A nanobody against a DUF296 domain-containing protein

The target was a DUF296 domain-containing protein from candidate-phyla bacteria: MLKARSGNYLVVRFQDGEALPQGLLELGIRAGAILGGVGMLRDLVLAYWNGEEYVRAPVEEPVELISFQGNFGEREGEIVAHVHAAVAKEGGAALGGHLVEATVHNTAEVIILELPGISMERRPEPSGLAGLYPKETG

The starting nanobody, numbered sequentially like the target, was: EVQLVESGGGLVQAGGSLRLSCAASGSTISGKVMGWYRQAPGKQRVVVASIDSDDFARYSNSVKGRFTISRDNAKNTVYLQMNSLKPEDTAVYYCWLNDDIDVYYWGQGTQVTVSS

The predicted pose of the binder on its target:
Amino acid sequence: MLKARSGNYLVVRFQDGEALPQGLLELGIRAGAILGGVGMLRDLVLAYWNGEEYVRAPVEEPVELISFQGNFGEREGEIVAHVHAAVAKEGGAALGGHLVEATVHNTAEVIILELPGISMERRPEPSGLAGLYPKETG
Amino acid sequence: EVQLVESGGGLVQAGGSLRLSCAASGSTISGKVMGWYRQAPGKQRVVVASIDSDDFARYSNSVKGRFTISRDNAKNTVYLQMNSLKPEDTAVYYCWLNDDIDVYYWGQGTQVTVSS
């Protein structure tokens, strides 16, 4: 990956063949926002929460990345990245969901805002999901 | 604590074979997504192979037909069988585990060197 930082803003270009969300986790960000991203993905797996479990849905072809957003936090002391993506197939048909995994196809270009004054803790909830519990540090 | 330990790396001549192992502790691997990355010197870490919760395998184009990912739930271990090795396969190979949605672990890696 290629990186540039200005204050709390980080611009990351992921190169062809890099893995997501693993490349995001390598950044070491414990609190932050993914403001957006563009590029292409291959070997994409999306997920949808059906009320009981995440249902994984592979996308077989390379796709255009048209929306890429989420946040960084911690769950039981480990960094997590909660990312949703919308993608477009050849011909423009779009689909989306929770990003489980993908390989960067050609490029993925992401803008991140670091939030050092906010704790972004994830906790288990009765729904079965890990909820975000933000608070000021200090 | 979840730990992943890679083994089976080494020096091999082009055209040869190696089998990498990744032993997991602190979590079971059954029904979970696992995979392998590699990182060549001075390069980014790139996807090699993965195996999903239903044991469906995916491969990067550079290794498709030469490498096979598999798992043994009884030994809590994932494998990468590497055949027809090329010098461009020279890298540190990392195993990873998707223990739960958004929760990832990886090991320290094992070196594979393919001489021409």

Every structure and every verdict on binding here was computed, not measured.

1. We began with four binder mutations: Val33Ile, Met34Ala, Asp52Leu and Tyr104Phe. Tyr104, in CDR3, lay against Pro21, Gln22 and Leu25 of a target helix and hydrogen-bonded to the backbone of target Val100. Val33 grazed target Arg56 and Glu101; the other two had no lasting contact. Swapping these in left a weaker predicted binder than the starting design, with no reliable pose. Losing the tyrosine hydroxyl may have mattered, though no mutation was isolated.

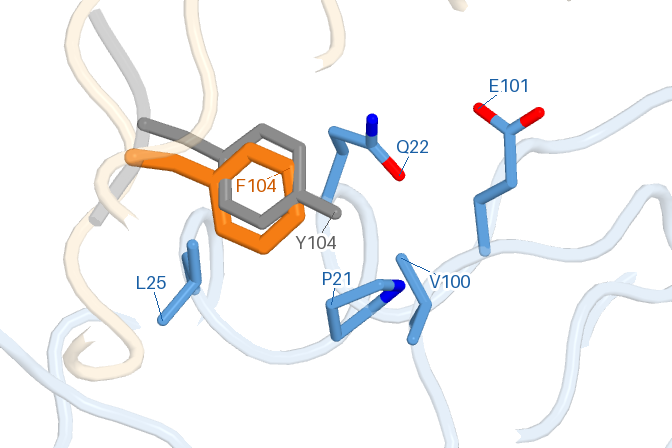
Tyr104Phe near target Pro21, Gln22, Leu25 and Val100, with the old side chain gray, the new one orange and target residues blue. The close-ups each come from a single predicted structure, whose polar contacts are dashed; some don't hold up in repeat predictions, and the text doesn't count them.

2. Next came Tyr59Arg, Asp100Ala, Tyr104Asn and Tyr105Gln. In CDR3, Asp100 formed a salt bridge with target Arg75, Tyr104 covered the helix, and Tyr105 leaned on target Glu78; Tyr59 had no steady partner. Predicted affinity came out far behind the current lead, still the starting design. No convincing pose emerged, perhaps because small polar groups could not replace aromatic packing.

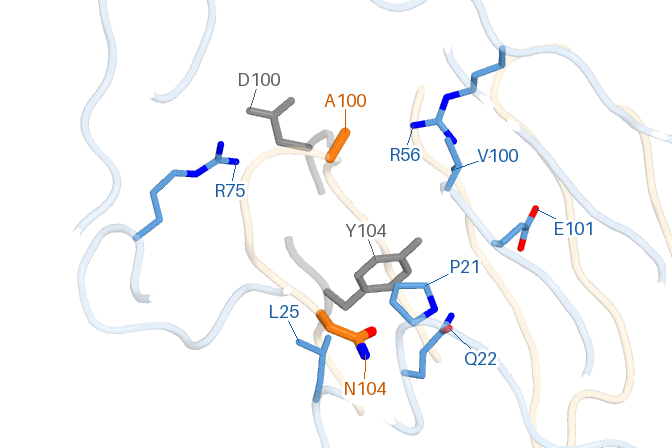
Tyr104Asn and Asp100Ala, overlaid on the earlier pose, near target Gln22, Leu25 and Arg75.

3. Asp100Asn and Tyr105Phe were subtler, removing the charge facing target Arg75 and the hydroxyl from the ring beside target Glu78. The predicted effect was strongly unfavorable, and the binder could not be placed confidently. Either polar group might have helped position CDR3.

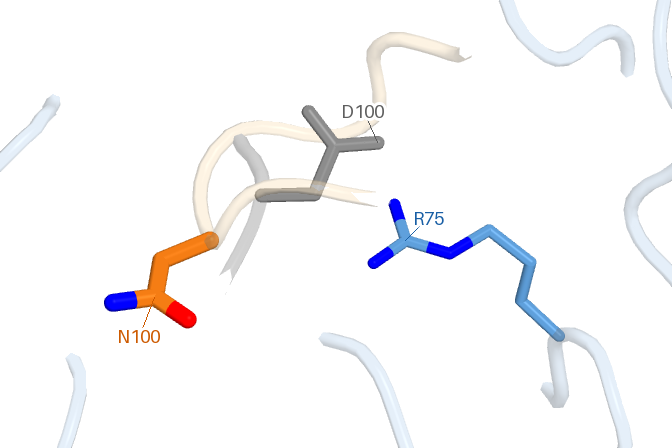
Asp100Asn beside target Arg75.

4. This design paired Tyr59Phe, at a CDR2 position without steady contact, with Ile101Leu, where the CDR3 isoleucine rested on target Tyr54 and His98. Carrying both, the binder was predicted to be weaker than the current lead. Its pose was uncertain. Leucine branches farther from the backbone and may have fitted those rings less well.

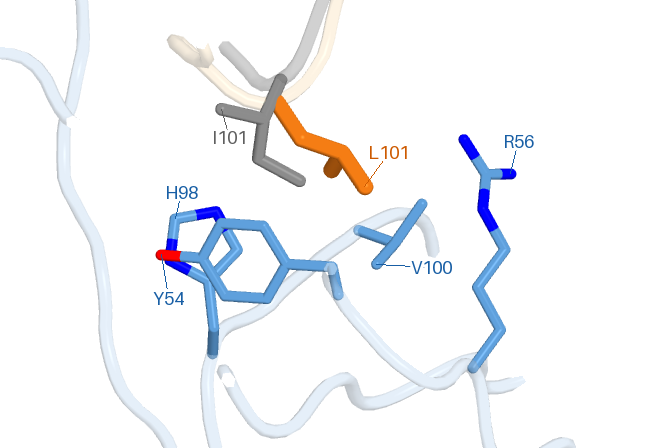
Ile101Leu beside target Tyr54 and His98.

5. Then came Asp52Leu and Val103Ile. Asp52, in CDR2, had no regular partner, while Val103, in CDR3, packed against target Arg75. This variant was predicted to bind more tightly and became the current lead. Leu52 brushed target Val45 and Pro58, and Ile103 reached target Val80 as well as Arg75. Elsewhere, binder Trp96 gained packing on target Glu101, and binder Arg58 a hydrogen bond to the backbone of target Asp43. Both new side chains offered more nonpolar surface to hydrophobic strand residues, a plausible shared explanation.

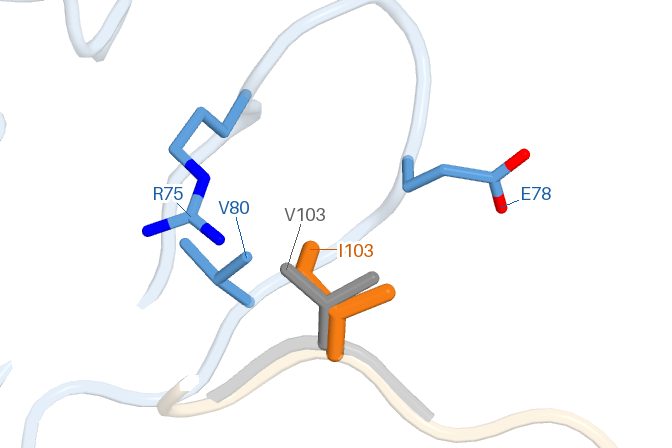
Val103Ile beside target Arg75, Glu78 and Val80.

6. Phe56Trp, Arg58Tyr, Ile103Pro and Tyr104Trp arrived together. Arg58, in CDR2, hydrogen-bonded to the backbone of target Asp43, Leu44 and Val59 and paired with target Glu60, which Phe56 only skimmed. Ile103 lay on target Arg75 and Val80, and Tyr104 on the helix. By the model's reckoning, this was a far weaker binder, without a dependable pose. Tyrosine could hardly reproduce arginine's network, although proline or either bulky tryptophan could also have interfered.

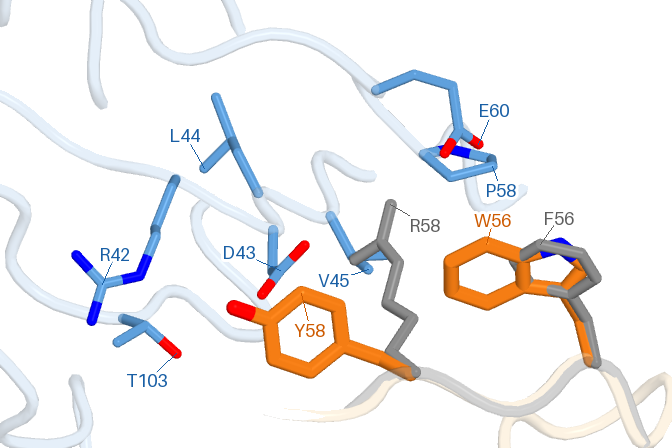
Arg58Tyr and Phe56Trp, overlaid on the earlier pose, near target Asp43, Leu44 and Glu60.

7. Val33Ile was tried alone, at the CDR1 position that grazed target Arg56 and Glu101. The swap left a much stronger predicted binder, which became the current lead. Ile33 lightly touched target Val45, Arg56 and Val100, and binder Leu52 settled onto target Pro58, while binder Asn98 lost its hydrogen bond to target Arg56. The extra carbon probably helped fill a hydrophobic patch. In hindsight, Met34Ala and Tyr104Phe were the likelier liabilities in design 1.

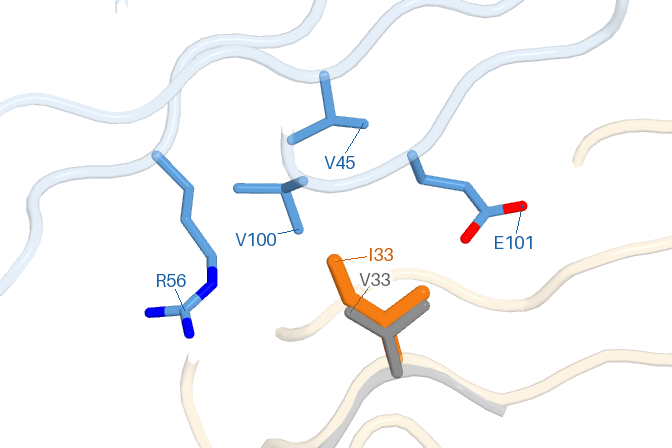
Val33Ile among target Val45, Arg56, Val100 and Glu101.

8. The next design combined Phe56Tyr, Arg58Gly, Ile103Thr and Tyr105Thr. Arg58 held the target backbone around Asp43, Ile103 covered target Arg75 and Val80, and Phe56 and Tyr105 just reached target Glu60 and Glu78, respectively. Computed affinity fell far behind the current lead, and no firm pose appeared. Glycine removed a side chain rich in hydrogen-bond donors and threonine reduced nonpolar packing, so several losses may have compounded.

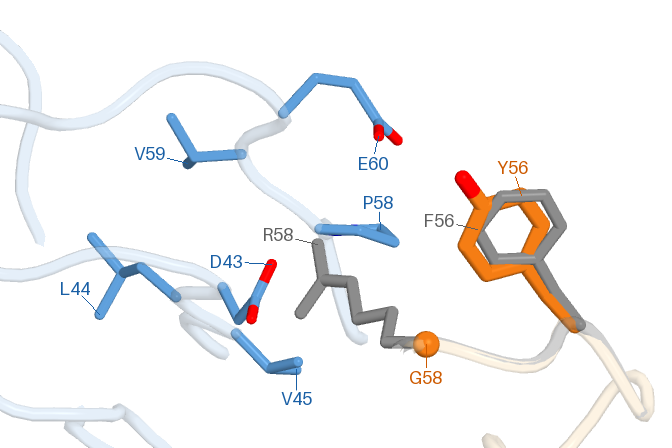
Arg58Gly and Phe56Tyr, overlaid on the earlier pose, near target Asp43, Leu44, Val59 and Glu60.

9. Arg58Thr and Ile103Phe revisited the arginine bonded to the target backbone and the isoleucine on target Arg75 and Val80. The predicted effect was heavily unfavorable, with no trustworthy pose. Threonine was probably too short to span the arginine's partners, and phenylalanine may have crowded its site.

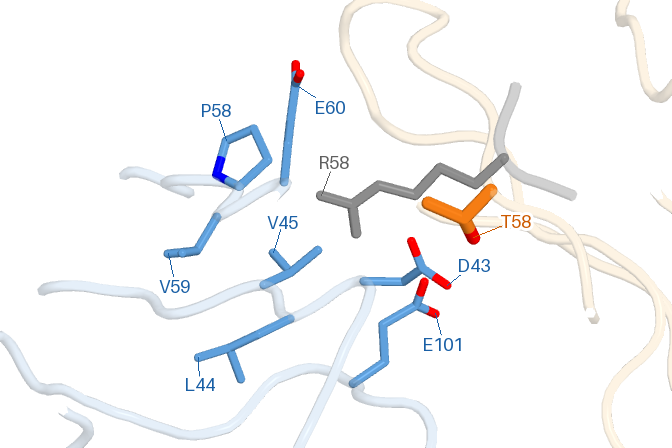
Arg58Thr near target Asp43, Leu44, Val59 and Glu60.

10. Ser53Pro changed a CDR2 residue in glancing contact with target Arg56. Carrying it, the binder was predicted to be about as good as the current lead, which was kept. Proline made the same light contact, suggesting that this peripheral position tolerated a rigid ring. Binder Arg58 lost its hydrogen bonds to target Leu44 and Val59 without evident cost.

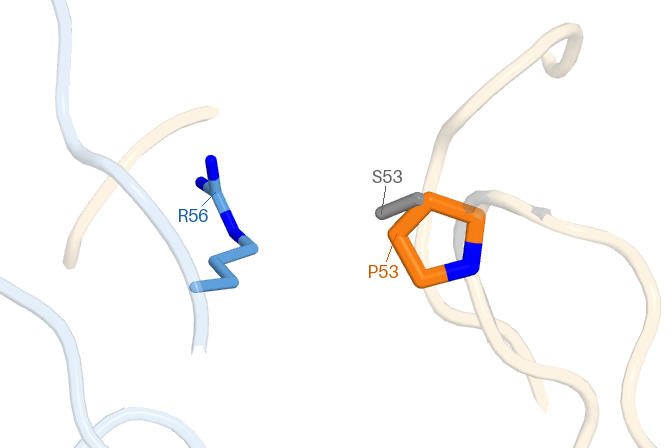
Ser53Pro beside target Arg56.

11. Ser53Pro returned with Ile29Val, Phe56Thr and Asp99Glu. Ser53 and Phe56 skimmed target Arg56 and Glu60, respectively; Ile29 in CDR1 and Asp99 in CDR3 had no steady partners. The variant was predicted to bind more tightly, and all four mutations entered the current lead. None of the new residues touched the target consistently, and CDR3 lost contacts, including the salt bridge from Asp100 to target Arg75. The contacts did not explain the gain, but that bridge was apparently dispensable here.

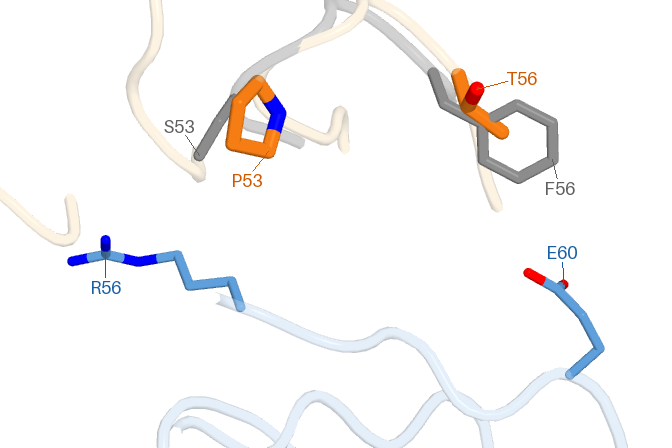
Ser53Pro and Phe56Thr near target Arg56 and Glu60.

12. Leu52Tyr and Ile101Leu altered the leucine on target Pro58 and the isoleucine on target Tyr54 and His98. The model judged this a much weaker binder than the current lead. Tyr52 packed on target Val45 instead, which binder Ile33 lost, while Leu101 kept only Tyr54. Binder Arg58 also lost hydrogen bonds. The larger ring may have displaced its neighbors, and leucine again seemed a poor substitute at 101, though neither was tested alone.

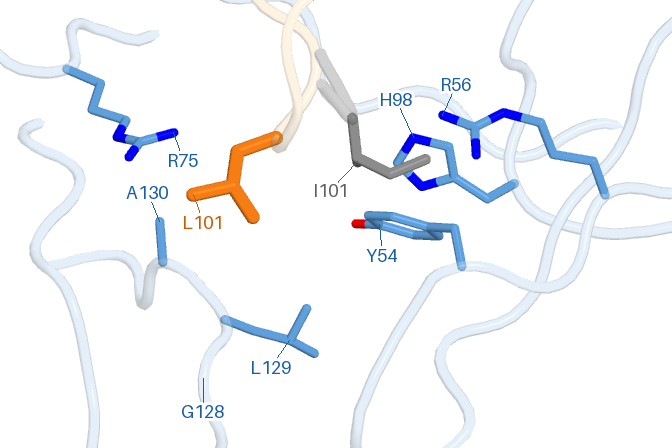
Ile101Leu near target Tyr54, Arg56 and His98.

13. Ile33Arg and Arg58Ile exchanged the chemistry of two sites: Ile33 rested on target Val45, and Arg58 bonded to the target backbone and Glu60. The exchange left a far weaker predicted binder, with an unresolved pose. It likely put charge on a hydrophobic patch while removing it from an acidic one.

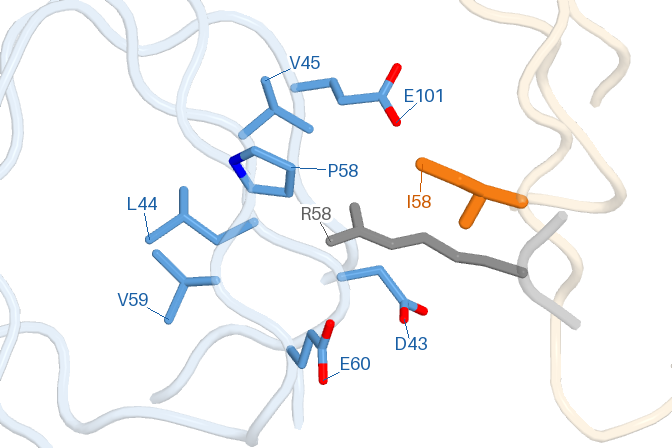
Arg58Ile near target Asp43, Leu44, Val59 and Glu60.

14. Asp102Thr, on its own, replaced the CDR3 aspartate that hydrogen-bonded to target His98. Predicted affinity came out well behind the current lead, by a large margin. Thr102 packed on target Val80 without that bond, and framework Tyr37 lost contact with target Ala19. Binder Asp100 regained its bridge to target Arg75, but this did not compensate. The carboxylate probably suited the histidine better than a neutral hydroxyl did.

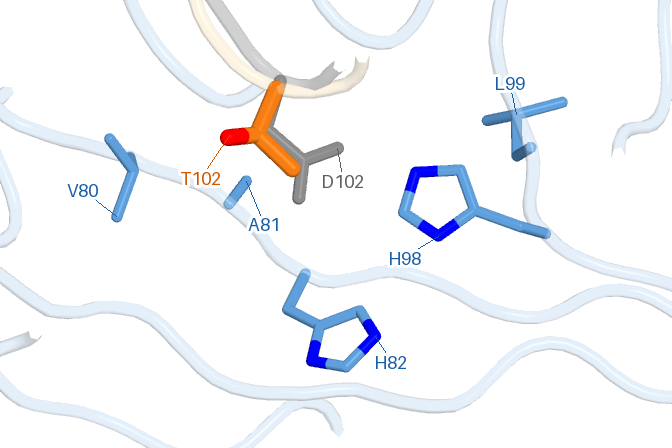
Asp102Thr near target Val80, His82 and His98.

15. Leu52Trp and Trp96Ser enlarged the residue on target Pro58 and shrank the one at the base of CDR3 on target Glu101. The computed effect was sharply unfavorable, and no pose was convincing. Crowding at 52, a cavity at 96, or both could have been responsible.

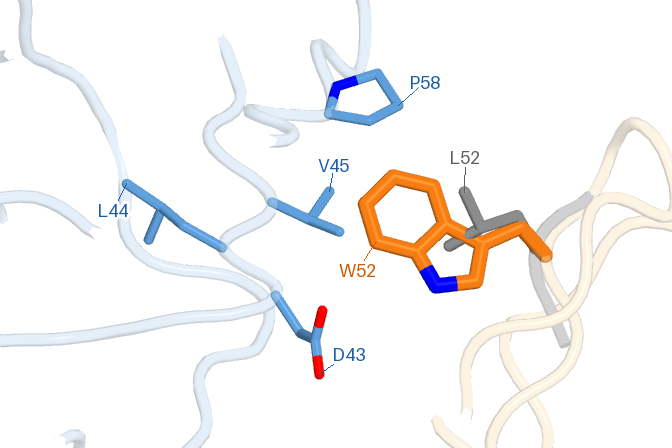
Leu52Trp, overlaid on the earlier pose, near target Val45 and Pro58.

16. Arg58Leu and Ile103Leu replaced the arginine bridging to target Glu60 and an isoleucine now only brushing target Arg75 and Val80. With these, the binder was predicted to be far weaker than the current lead. Leu58 merely packed on Glu60, Leu103 shifted to target Glu78, and binder Ile33 left target Val45. New CDR3 contacts with Arg75 apparently could not offset these changes, of which the lost arginine network seemed the most serious.

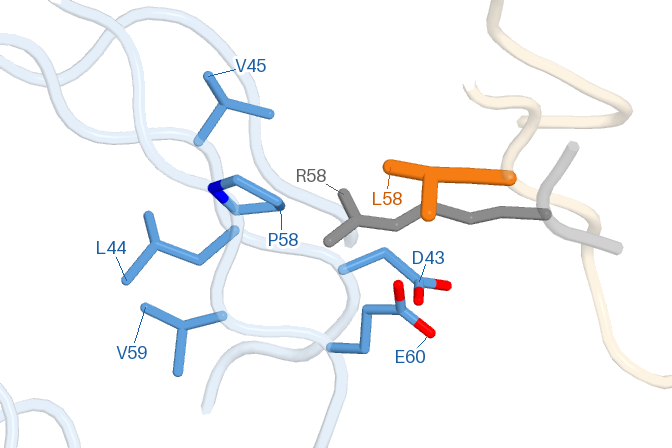
Arg58Leu near target Asp43, Leu44, Val59 and Glu60.

17. Asp102Arg reversed the charge of the residue bonded to target His98. This variant was predicted to bind much less tightly than the current lead. Arg102 packed on target His82 and His98 and hydrogen-bonded to His82, but came close to the like-charged target Arg122. Repulsion may have contributed, but since threonine also fared badly, the missing carboxylate was the simpler explanation.

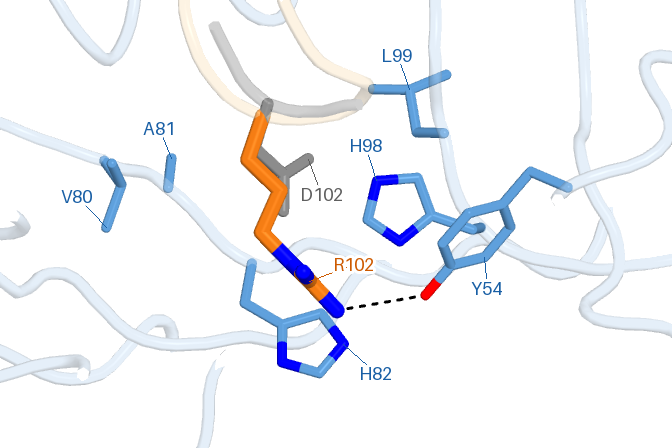
Asp102Arg near target Val80, His82 and His98.

The best design overall was design 11, predicted to bind far better than the start and modelled with a confident interface. It carried Ile29Val, Val33Ile, Asp52Leu, Ser53Pro, Phe56Thr, Asp99Glu and Val103Ile: EVQLVESGGGLVQAGGSLRLSCAASGSTVSGKIMGWYRQAPGKQRVVVASILPDDTARYSNSVKGRFTISRDNAKNTVYLQMNSLKPEDTAVYYCWLNEDIDIYYWGQGTQVTVSS

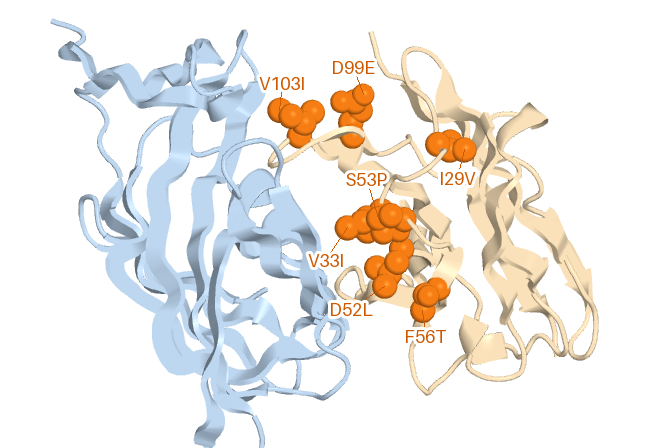
The final complex, with the target pale blue, the binder pale orange and side chains differing from the start as orange spheres.

So what did this target want? The predictions favored medium-sized aliphatic residues at binder positions 33 and 52, over target Val45 and Pro58, and aspartate at 102, facing target His98. Single mutations supported Ile33 and Asp102 directly. Evidence from combined mutations favored Arg58 against the target's acidic Asp43 and Glu60 region, Ile101 on target Tyr54 and His98, Ile103 near target Val80, Trp96 on target Glu101, and Tyr104 on the helix. The binder's framework also carried the modelled interface, though it went untested: Tyr37 and Gln44 through Val47 lay along target residues 15 to 26, with Trp106 on target Leu25.

The predictions argued against large aromatics at 52, a positive charge at 33, and giving up the charge at 58 or 102. They favored snug nonpolar packing with those polar anchors preserved, rather than simply adding contacts.